The target is a DUF1934 domain-containing protein from Oscillospiraceae.

Target sequence: MDVMIDMTSVQIVNEDRTVTELVTEGVYRMEGDTVHISYEDSEATGFEGSVTEVEVQGERLASIRRSGTATSNLVIETNKKHYCHYAMPFGEMVIGVYTHAIRNRLTPEGGELFLRYTIDMNGSYLSDNEIRLSVRKA

Starting binder: MRFRPAKNMDELVEQARENAEEFLRFLREHFPFIVPPDMKPEDLTDEIARDLLMEIALSAFGGRPPR

Predicted structure:
Amino acid sequence: MDVMIDMTSVQIVNEDRTVTELVTEGVYRMEGDTVHISYEDSEATGFEGSVTEVEVQGERLASIRRSGTATSNLVIETNKKHYCHYAMPFGEMVIGVYTHAIRNRLTPEGGELFLRYTIDMNGSYLSDNEIRLSVRKA
Amino acid sequence: MRFRPAKNMDELVEQARENAEEFLRFLREHFPFIVPPDMKPEDLTDEIARDLLMEIALSAFGGRPPR
């Protein structure tokens, strides 16, 4: 299903709060209890040439994956910490992700998703993050 | 093959600076908007390396575009 996606990102880094809003077209489908959302990144996202895929299962588990010119995989599991690895030519960056909440109001016709999580980089606190997605038919 | 995971931020910064030429080449290929085009390996201080690594993490895992 072709959709419009409105994404608001709030980051808090050392008391500095940044709010970013993105509106883009994407593809939306629900298979059983799993929602799949995908959109092409653009100059506005900073990752032009990549595709971002969001997958959500209930209010327990989600992932945000980017592939193409940029590559990342963020695993979001309520009340749990996951470690994501980013390979660099001299070593790897290890991102710890602790998820406080997944609020899933997505239906076959679209809806809203809210994610709240904290990340650290190689054991050092980095940011508190909130992502809100609003999805509607294009 | 000789790389080991950094145990903390300071070790990651040290690895980046010890491999500054490779780090800058990687940034220009994958994150061209966060590195000045005229920056040289010798310009890479601890503070600058840390800031660049943070920008990678905030962009790729934190949900904000690189600045």
């Amino acid at each position: 299903m072709d959709v419009m996606i409105d994404m608001t990102s709030v980051q808090i880094v050392n008391e500095d709060r940044t709010v970013t809003e993105l509106v883009t077209e994407g593809v939306y489908r629900m298979e059983g209890d799993t929602v799949h959302i995908s959109y092409e990144d653009s100059e506005a996202t900073g990752f032009e040439g990549s595709v971002t895929e969001v997958e959500v299962q209930g209010e327990r588990l989600a992932s945000i994956r980017r592939s193409g010119t940029a590559t990342s995989n963020l695993v979001i599991e309520t009340n749990k910490k996951h470690y994501c690895h980013y390979a660099m030519p001299f070593g790897e960056m290890v991102i710890g992700v602790y998820t406080h909440a997944i609020r899933n109001r997505l239906t076959p016709e679209g809806g809203e998703l809210f994610l709240r999580y904290t990340i650290d980089m190689n054991g050092s606190y980095l940011s508190d993050n909130e992502i809100r997605l609003s999805v509607r038919k294009a | 093959m000789r790389f080991r995971p950094a145990k903390n931020m300071d070790e990651l910064v040290e690895q980046a600076r010890e491999n500054a030429e490779e780090f800058l080449r990687f940034l220009r290929e994958h994150f061209p908007f966060i590195v000045p085009p005229d920056m040289k390996p010798e310009d890479l201080t601890d503070e600058i390396a840390r800031d660049l690594l943070m920008e990678i993490a905030l962009s790729a895992f934190g949900g904000r575009p690189p600045r």

All structures and binding changes here are computed, and none has been confirmed by measurement.

## Round 1: Met1 and Pro65

The binder gets arginine in place of Met1, which has no stable contact, and leucine in place of Pro65, which rests on the target's Thr20 and Thr45. Predicted binding is about the same, so neither swap stays. Arg1 also finds no steady partner, while Leu65 trades Thr45 for the target's Met7.

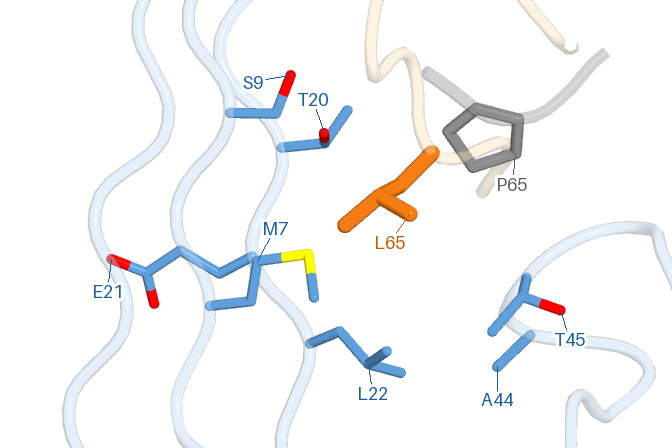
Leucine in place of Pro65 near target Met7, Thr20 and Thr45, with the old side chain gray, the new one orange and target residues blue. Only one of the repeated predictions is pictured each time, with dashes for its possible hydrogen bonds; a bond that most other predictions lack is treated as absent in the text.

## Round 2: Glu22 and Leu53

Glutamine goes in place of Glu22, which touches the target's Pro89, and methionine in place of Leu53, which lies against its Met88, Met93 and Met121. The variant underperforms in silico and is dropped. The binder shifts, Gln22 adds target Phe90, and Met53 keeps only Met121. Branched leucine may fit this methionine cluster more snugly.

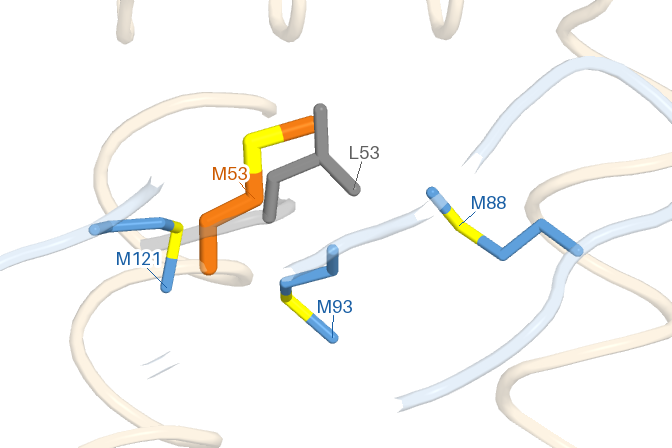
Methionine in place of Leu53, with target Met88, Met93 and Met121.

## Round 3: Asn8 and Leu12

Next come alanine in place of Asn8, which grazes the target's Asn122, and isoleucine in place of Leu12, which leans on its Met121. The pair is predicted to bind worse and is discarded. Ile12 adds Asn122, but the binder moves and its Leu53 loses target Met88 and Met93, a plausible cost.

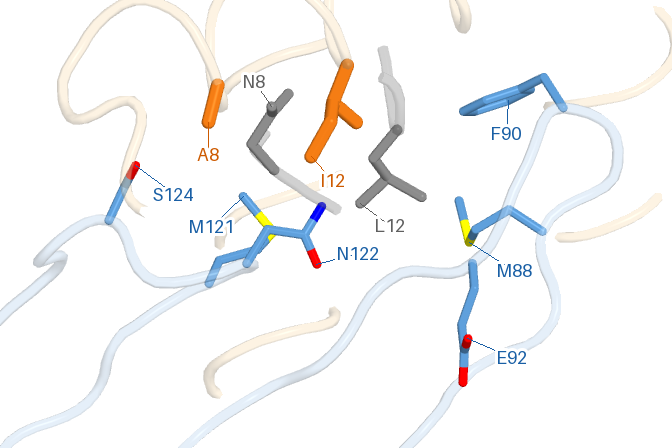
Isoleucine in place of Leu12 and alanine in place of Asn8, near target Met121 and Asn122.

## Round 4: Met9 and Pro65

Leucine goes in place of Met9, which touches the target's Met121 and Ser124, and again in place of Pro65, beside its Thr20 and Thr45. Computed binding holds level, and neither swap is kept. Both leucines preserve the old contacts, with Leu65 adding target Leu22.

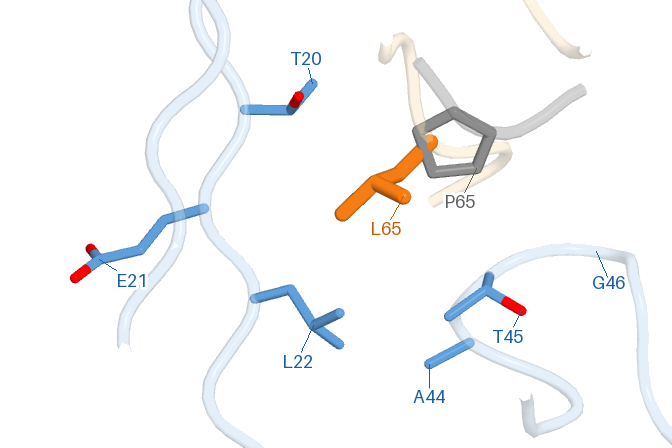
Leucine in place of Pro65, with target Thr20, Leu22 and Thr45.

## Round 5: Phe3 and Gly63

The swaps are tyrosine in place of Phe3, which lies on the target's Phe90 and Gly91, and phenylalanine in place of Gly63, whose backbone hydrogen-bonds to its Ser9. The model sees no real change, so the starting design stands. Tyr3 trades Phe90 for target Glu92. Phe63 keeps the bond and reaches target Ile64 and Ile131, yet these hydrophobic contacts bring no evident net gain.

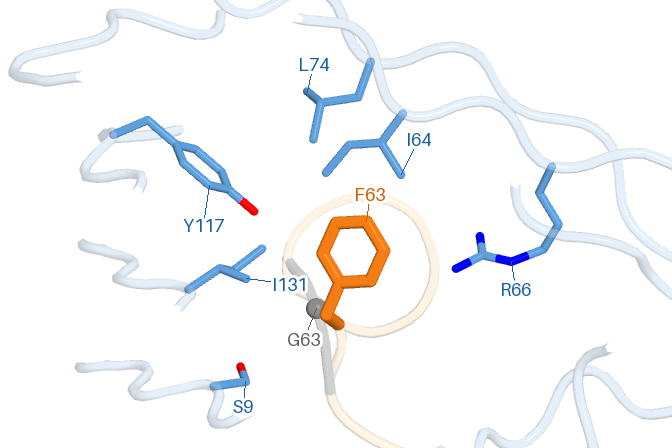
Phenylalanine in place of Gly63, with target Ser9, Ile64 and Ile131.

## Round 6: Pro5 and Gly63

Phenylalanine in place of Gly63, the partner of the target's Ser9, now comes with valine in place of Pro5, which brushes its Glu92. Predicted binding is essentially unchanged, and both are set aside. Val5 makes no lasting contact. Phe63 meets target Ile64, Leu74 and Ile131, but lost backbone bonds to target Ser9 and Gln11 may offset that.

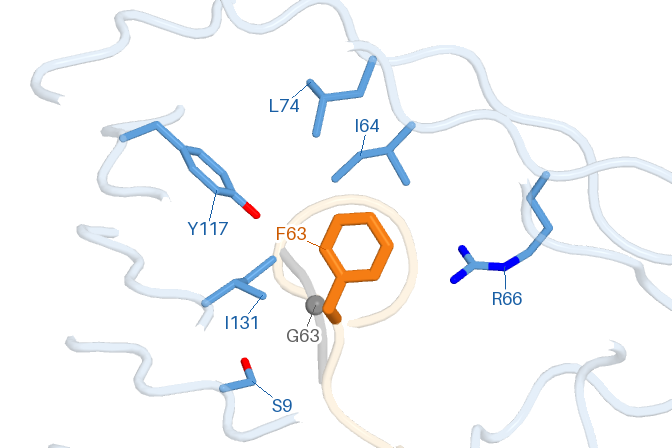
Phenylalanine in place of Gly63, with target Ile64, Leu74 and Ile131.

## Round 7: Leu12 and Phe26

Arginine goes in place of Leu12, against the target's Met121, and alanine in place of Phe26, which covers its Tyr86, Met88 and Pro89. The variant is far less likely to bind, by the model, and is dropped. No reliable bound arrangement emerges. Putting a charge beside methionine or removing a large ring could each be responsible.

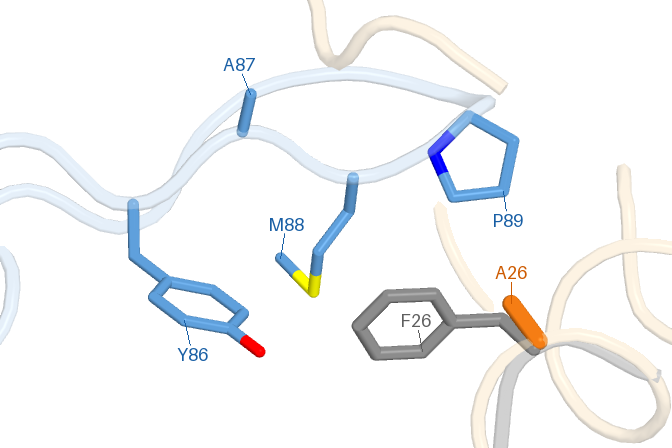
Alanine in place of Phe26, overlaid on the earlier pose beside target Tyr86, Met88 and Pro89.

## Round 8: Met1, Asn8, Glu14 and Ala60

Arginine goes in place of Met1 and alanine in place of Glu14, both without steady contacts. With them come serine in place of Asn8, which skims the target's Asn122, and methionine in place of Ala60, which skims its Phe47, Arg66 and Ser72. The set is predicted to improve binding and becomes the best design so far. Of the new residues, only Met60 gains contacts, nestling against target Phe47 and Tyr86. Its flexible side chain suits aromatic rings and may explain the gain, though it is not tested alone.

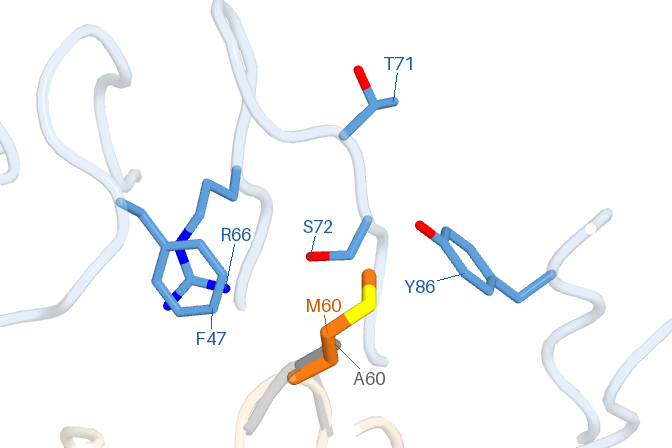
Methionine in place of Ala60, with target Phe47 and Tyr86.

## Round 9: Ala16 and Glu22

That design receives tryptophan in place of Ala16, which sits on the target's Phe90, and phenylalanine in place of Glu22, now only brushing its Pro89. This is expected to hurt badly, so neither stays. Trp16 meets target Met88 and Phe22 meets Phe90, while the binder's Phe23 and Leu53 lose contacts. The added bulk probably crowds the interface.

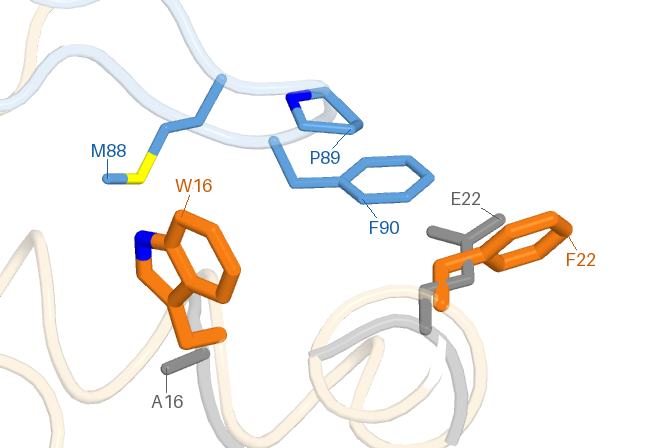
Tryptophan in place of Ala16 and phenylalanine in place of Glu22, near target Met88 and Phe90.

## Round 10: Ala6 and Phe26

Asparagine goes in place of Ala6, whose backbone bonds to the target's Asn122, and tryptophan in place of Phe26, on its Tyr86, Met88 and Pro89. The pair is predicted to impair binding and is rejected. Asn6 loses the hydrogen bond and Trp26 loses Tyr86, and either loss could matter.

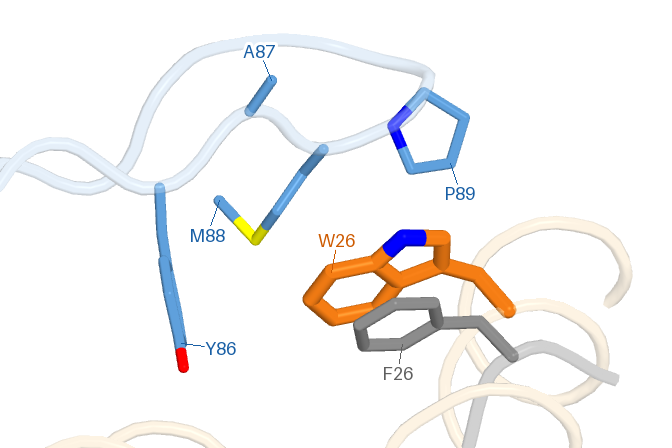
Tryptophan in place of Phe26, with target Tyr86, Met88 and Pro89.

## Round 11: Phe3 and Pro5

Tyrosine in place of Phe3, now touching just the target's Gly91, joins valine in place of Pro5, which grazes its Glu92. Together they outperform the best design so far in silico and carry forward. Tyr3 spans target Phe90, Gly91 and Glu92, and Val5 settles against Glu92. Both appeared in neutral rounds, so their value may depend on each other or on the updated binder.

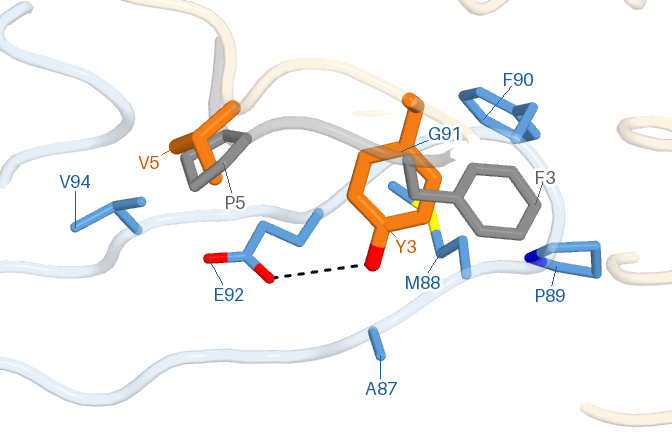
Tyrosine in place of Phe3 and valine in place of Pro5, along target Phe90, Gly91 and Glu92.

## Round 12: Gln15 and Arg64

Methionine goes in place of Gln15, on the target's Phe90, and asparagine in place of Arg64, lightly touching its Ser9, Gln11 and Thr20. The variant is predicted to bind worse and is dropped. Met15 keeps Phe90 and Asn64 loses only a faint touch on Gln11, so the contacts offer little explanation.

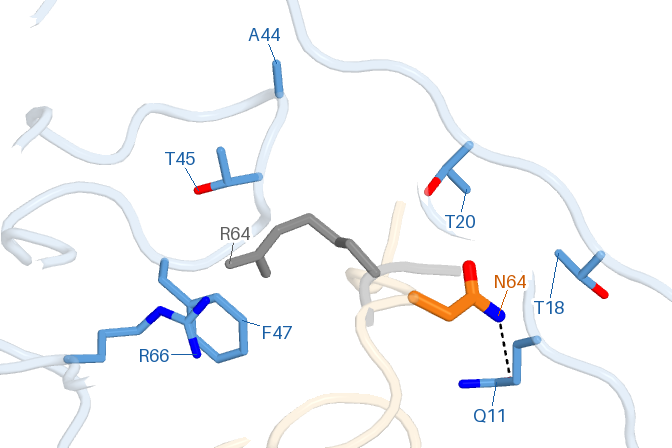
Asparagine in place of Arg64, near target Gln11 and Thr20.

## Round 13: Leu58 and Gly63

Leu58 lies against the target's Gln11, Val13 and Leu126, and Gly63 grazes its Ser9, Gln11 and Tyr117. With tyrosine in place of Leu58 and glutamine in place of Gly63, the design underperforms sharply in silico and is discarded. The binder shifts, Tyr58 keeps only Gln11, and Gln63 meets target Met7. Tyrosine may be too large for leucine's hydrophobic niche.

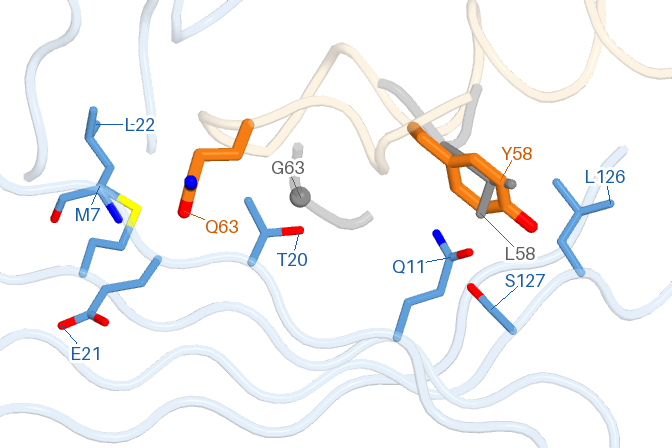
Tyrosine in place of Leu58 and glutamine in place of Gly63, near target Met7, Gln11 and Leu126.

## Round 14: Met9 and Gly63

Leucine goes in place of Met9, on the target's Met121 and Ser124, and phenylalanine in place of Gly63, still skimming its Ser9, Gln11 and Tyr117. The pair is expected to help, and both stay. Leu9 gives up Met121 but forms a backbone hydrogen bond with target Asn122. Phe63 bonds to Ser9 while contacting target Ile64, Leu74 and Ile131. Its earlier neutral rounds suggest that this packing pays off only in the right surroundings.

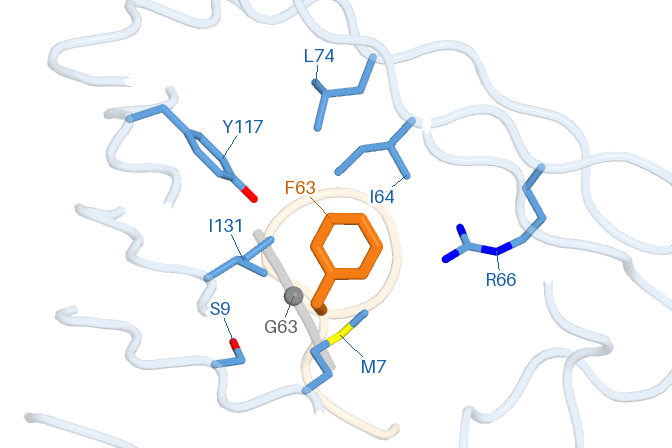
Phenylalanine in place of Gly63, with target Ser9, Ile64, Leu74 and Ile131.

## Round 15: Leu53 and Ala57

Glutamate goes in place of Leu53, among the target's Met88, Met93 and Met121, and methionine in place of Ala57, against its Met93. Predicted binding is far worse, so both are rejected. The model cannot place the binder with confidence. Burying a charge among methionines is probably costly, and Met57 may lack room.

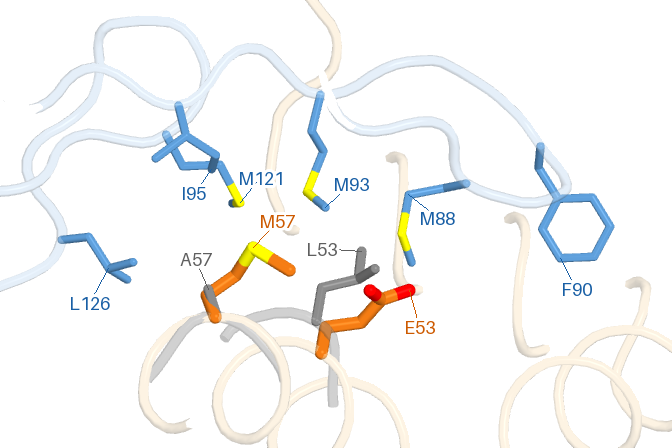
Glutamate in place of Leu53 and methionine in place of Ala57, near target Met88, Met93 and Met121.

## Round 16: Phe26 and Pro66

The binder takes isoleucine in place of Phe26, on the target's Tyr86, Met88 and Pro89, and threonine in place of Pro66, on its Gly46. This is predicted to impair binding severely and is dropped. Ile26 touches target Pro89 and Phe90 but misses Tyr86 and Met88, and Thr66 makes no steady contact. Phenylalanine may fit position 26 especially well, though no replacement is tested alone.

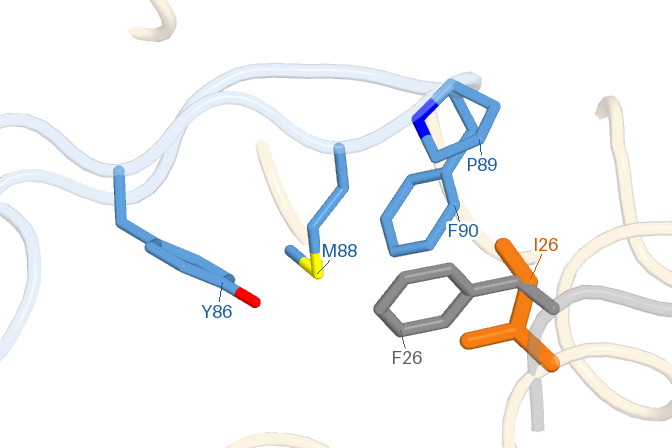
Isoleucine in place of Phe26, with target Tyr86, Met88, Pro89 and Phe90.

## Round 17: Ala16 and Leu58

Tyrosine goes in place of both Ala16, on the target's Phe90, and Leu58, on its Gln11, Val13 and Leu126. By the model, the variant is much less likely to bind, and neither swap stays. Tyr16 hydrogen-bonds to the target's Pro89 backbone, and Tyr58 to its Gln11 and Ser127. Yet the binder shifts, Tyr58 loses Val13 and Leu126, and the binder's Tyr3 loses contacts. The new bonds apparently cannot repay the disrupted packing.

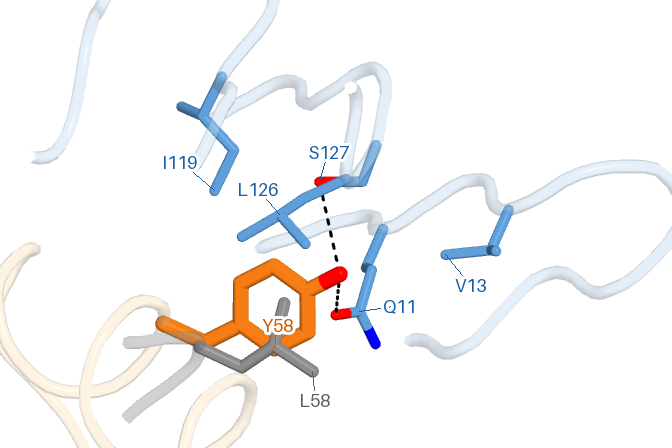
Tyrosine in place of Leu58, with target Gln11, Val13, Leu126 and Ser127.

## Round 18: Ile56 and Pro65

Valine goes in place of Ile56, against the target's Tyr86 and Met93, and leucine in place of Pro65, on its Thr20. The pair is predicted to bind better and is kept. Val56 holds the same contacts, while Leu65 lies along target Thr20, Glu21, Leu22 and Thr45 and forms a backbone bond to Thr20. The binder's Phe63 and Arg64 also gain hydrogen bonds. Removing proline may let this loop pair with the target's strand, but since Leu65 appeared in neutral rounds, Val56 or earlier swaps probably matter too.

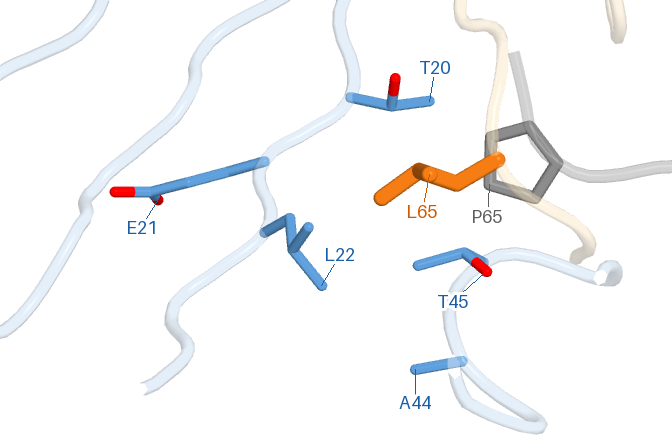
Leucine in place of Pro65, with target Thr20, Glu21, Leu22 and Thr45.

## What this target wants

The best design overall combines the swaps from rounds 8, 11, 14 and 18, and is predicted to bind far better than the start.

Final binder: RRYRVAKSLDELVAQARENAEEFLRFLREHFPFIVPPDMKPEDLTDEIARDLLMEVALSMFGFRLPR

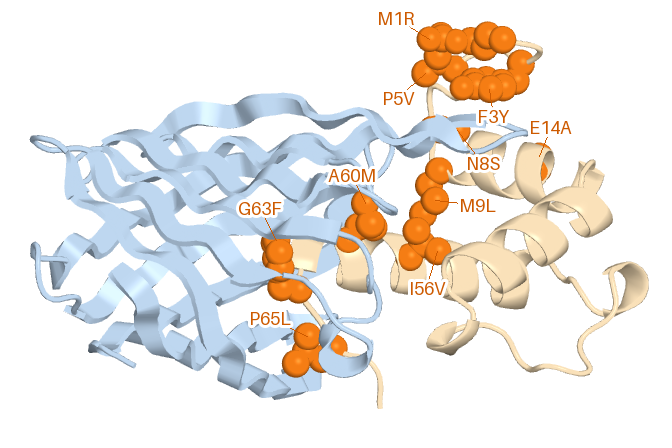
The final complex, with the target pale blue, the binder pale orange and side chains that differ from the start as orange spheres.

The predictions favor a closely fitted hydrophobic core. On the binder, that means Phe26 over the target's Tyr86, Met88 and Pro89, Leu12 and Leu53 against its methionines, Leu58 on its Val13 and Leu126, and a small Ala16 beside its Phe90. Binder Met60 adds packing on target Phe47 and Tyr86, next to Phe61, which is present throughout.

At the edges, the model favors binder Tyr3 and Val5 near target Glu92, and backbone bonds from positions 6 and 9 to target Asn122. It also favors an aromatic residue at 63 against target Ile64, Leu74 and Ile131, with Leu65 along the Thr20 strand. These swaps seem to depend on context and are judged only in combination.

The predictions argue against charges at binder positions 12 and 53, large rings at 16 and 58, replacing Phe26, and giving up core packing for extra hydrogen bonds.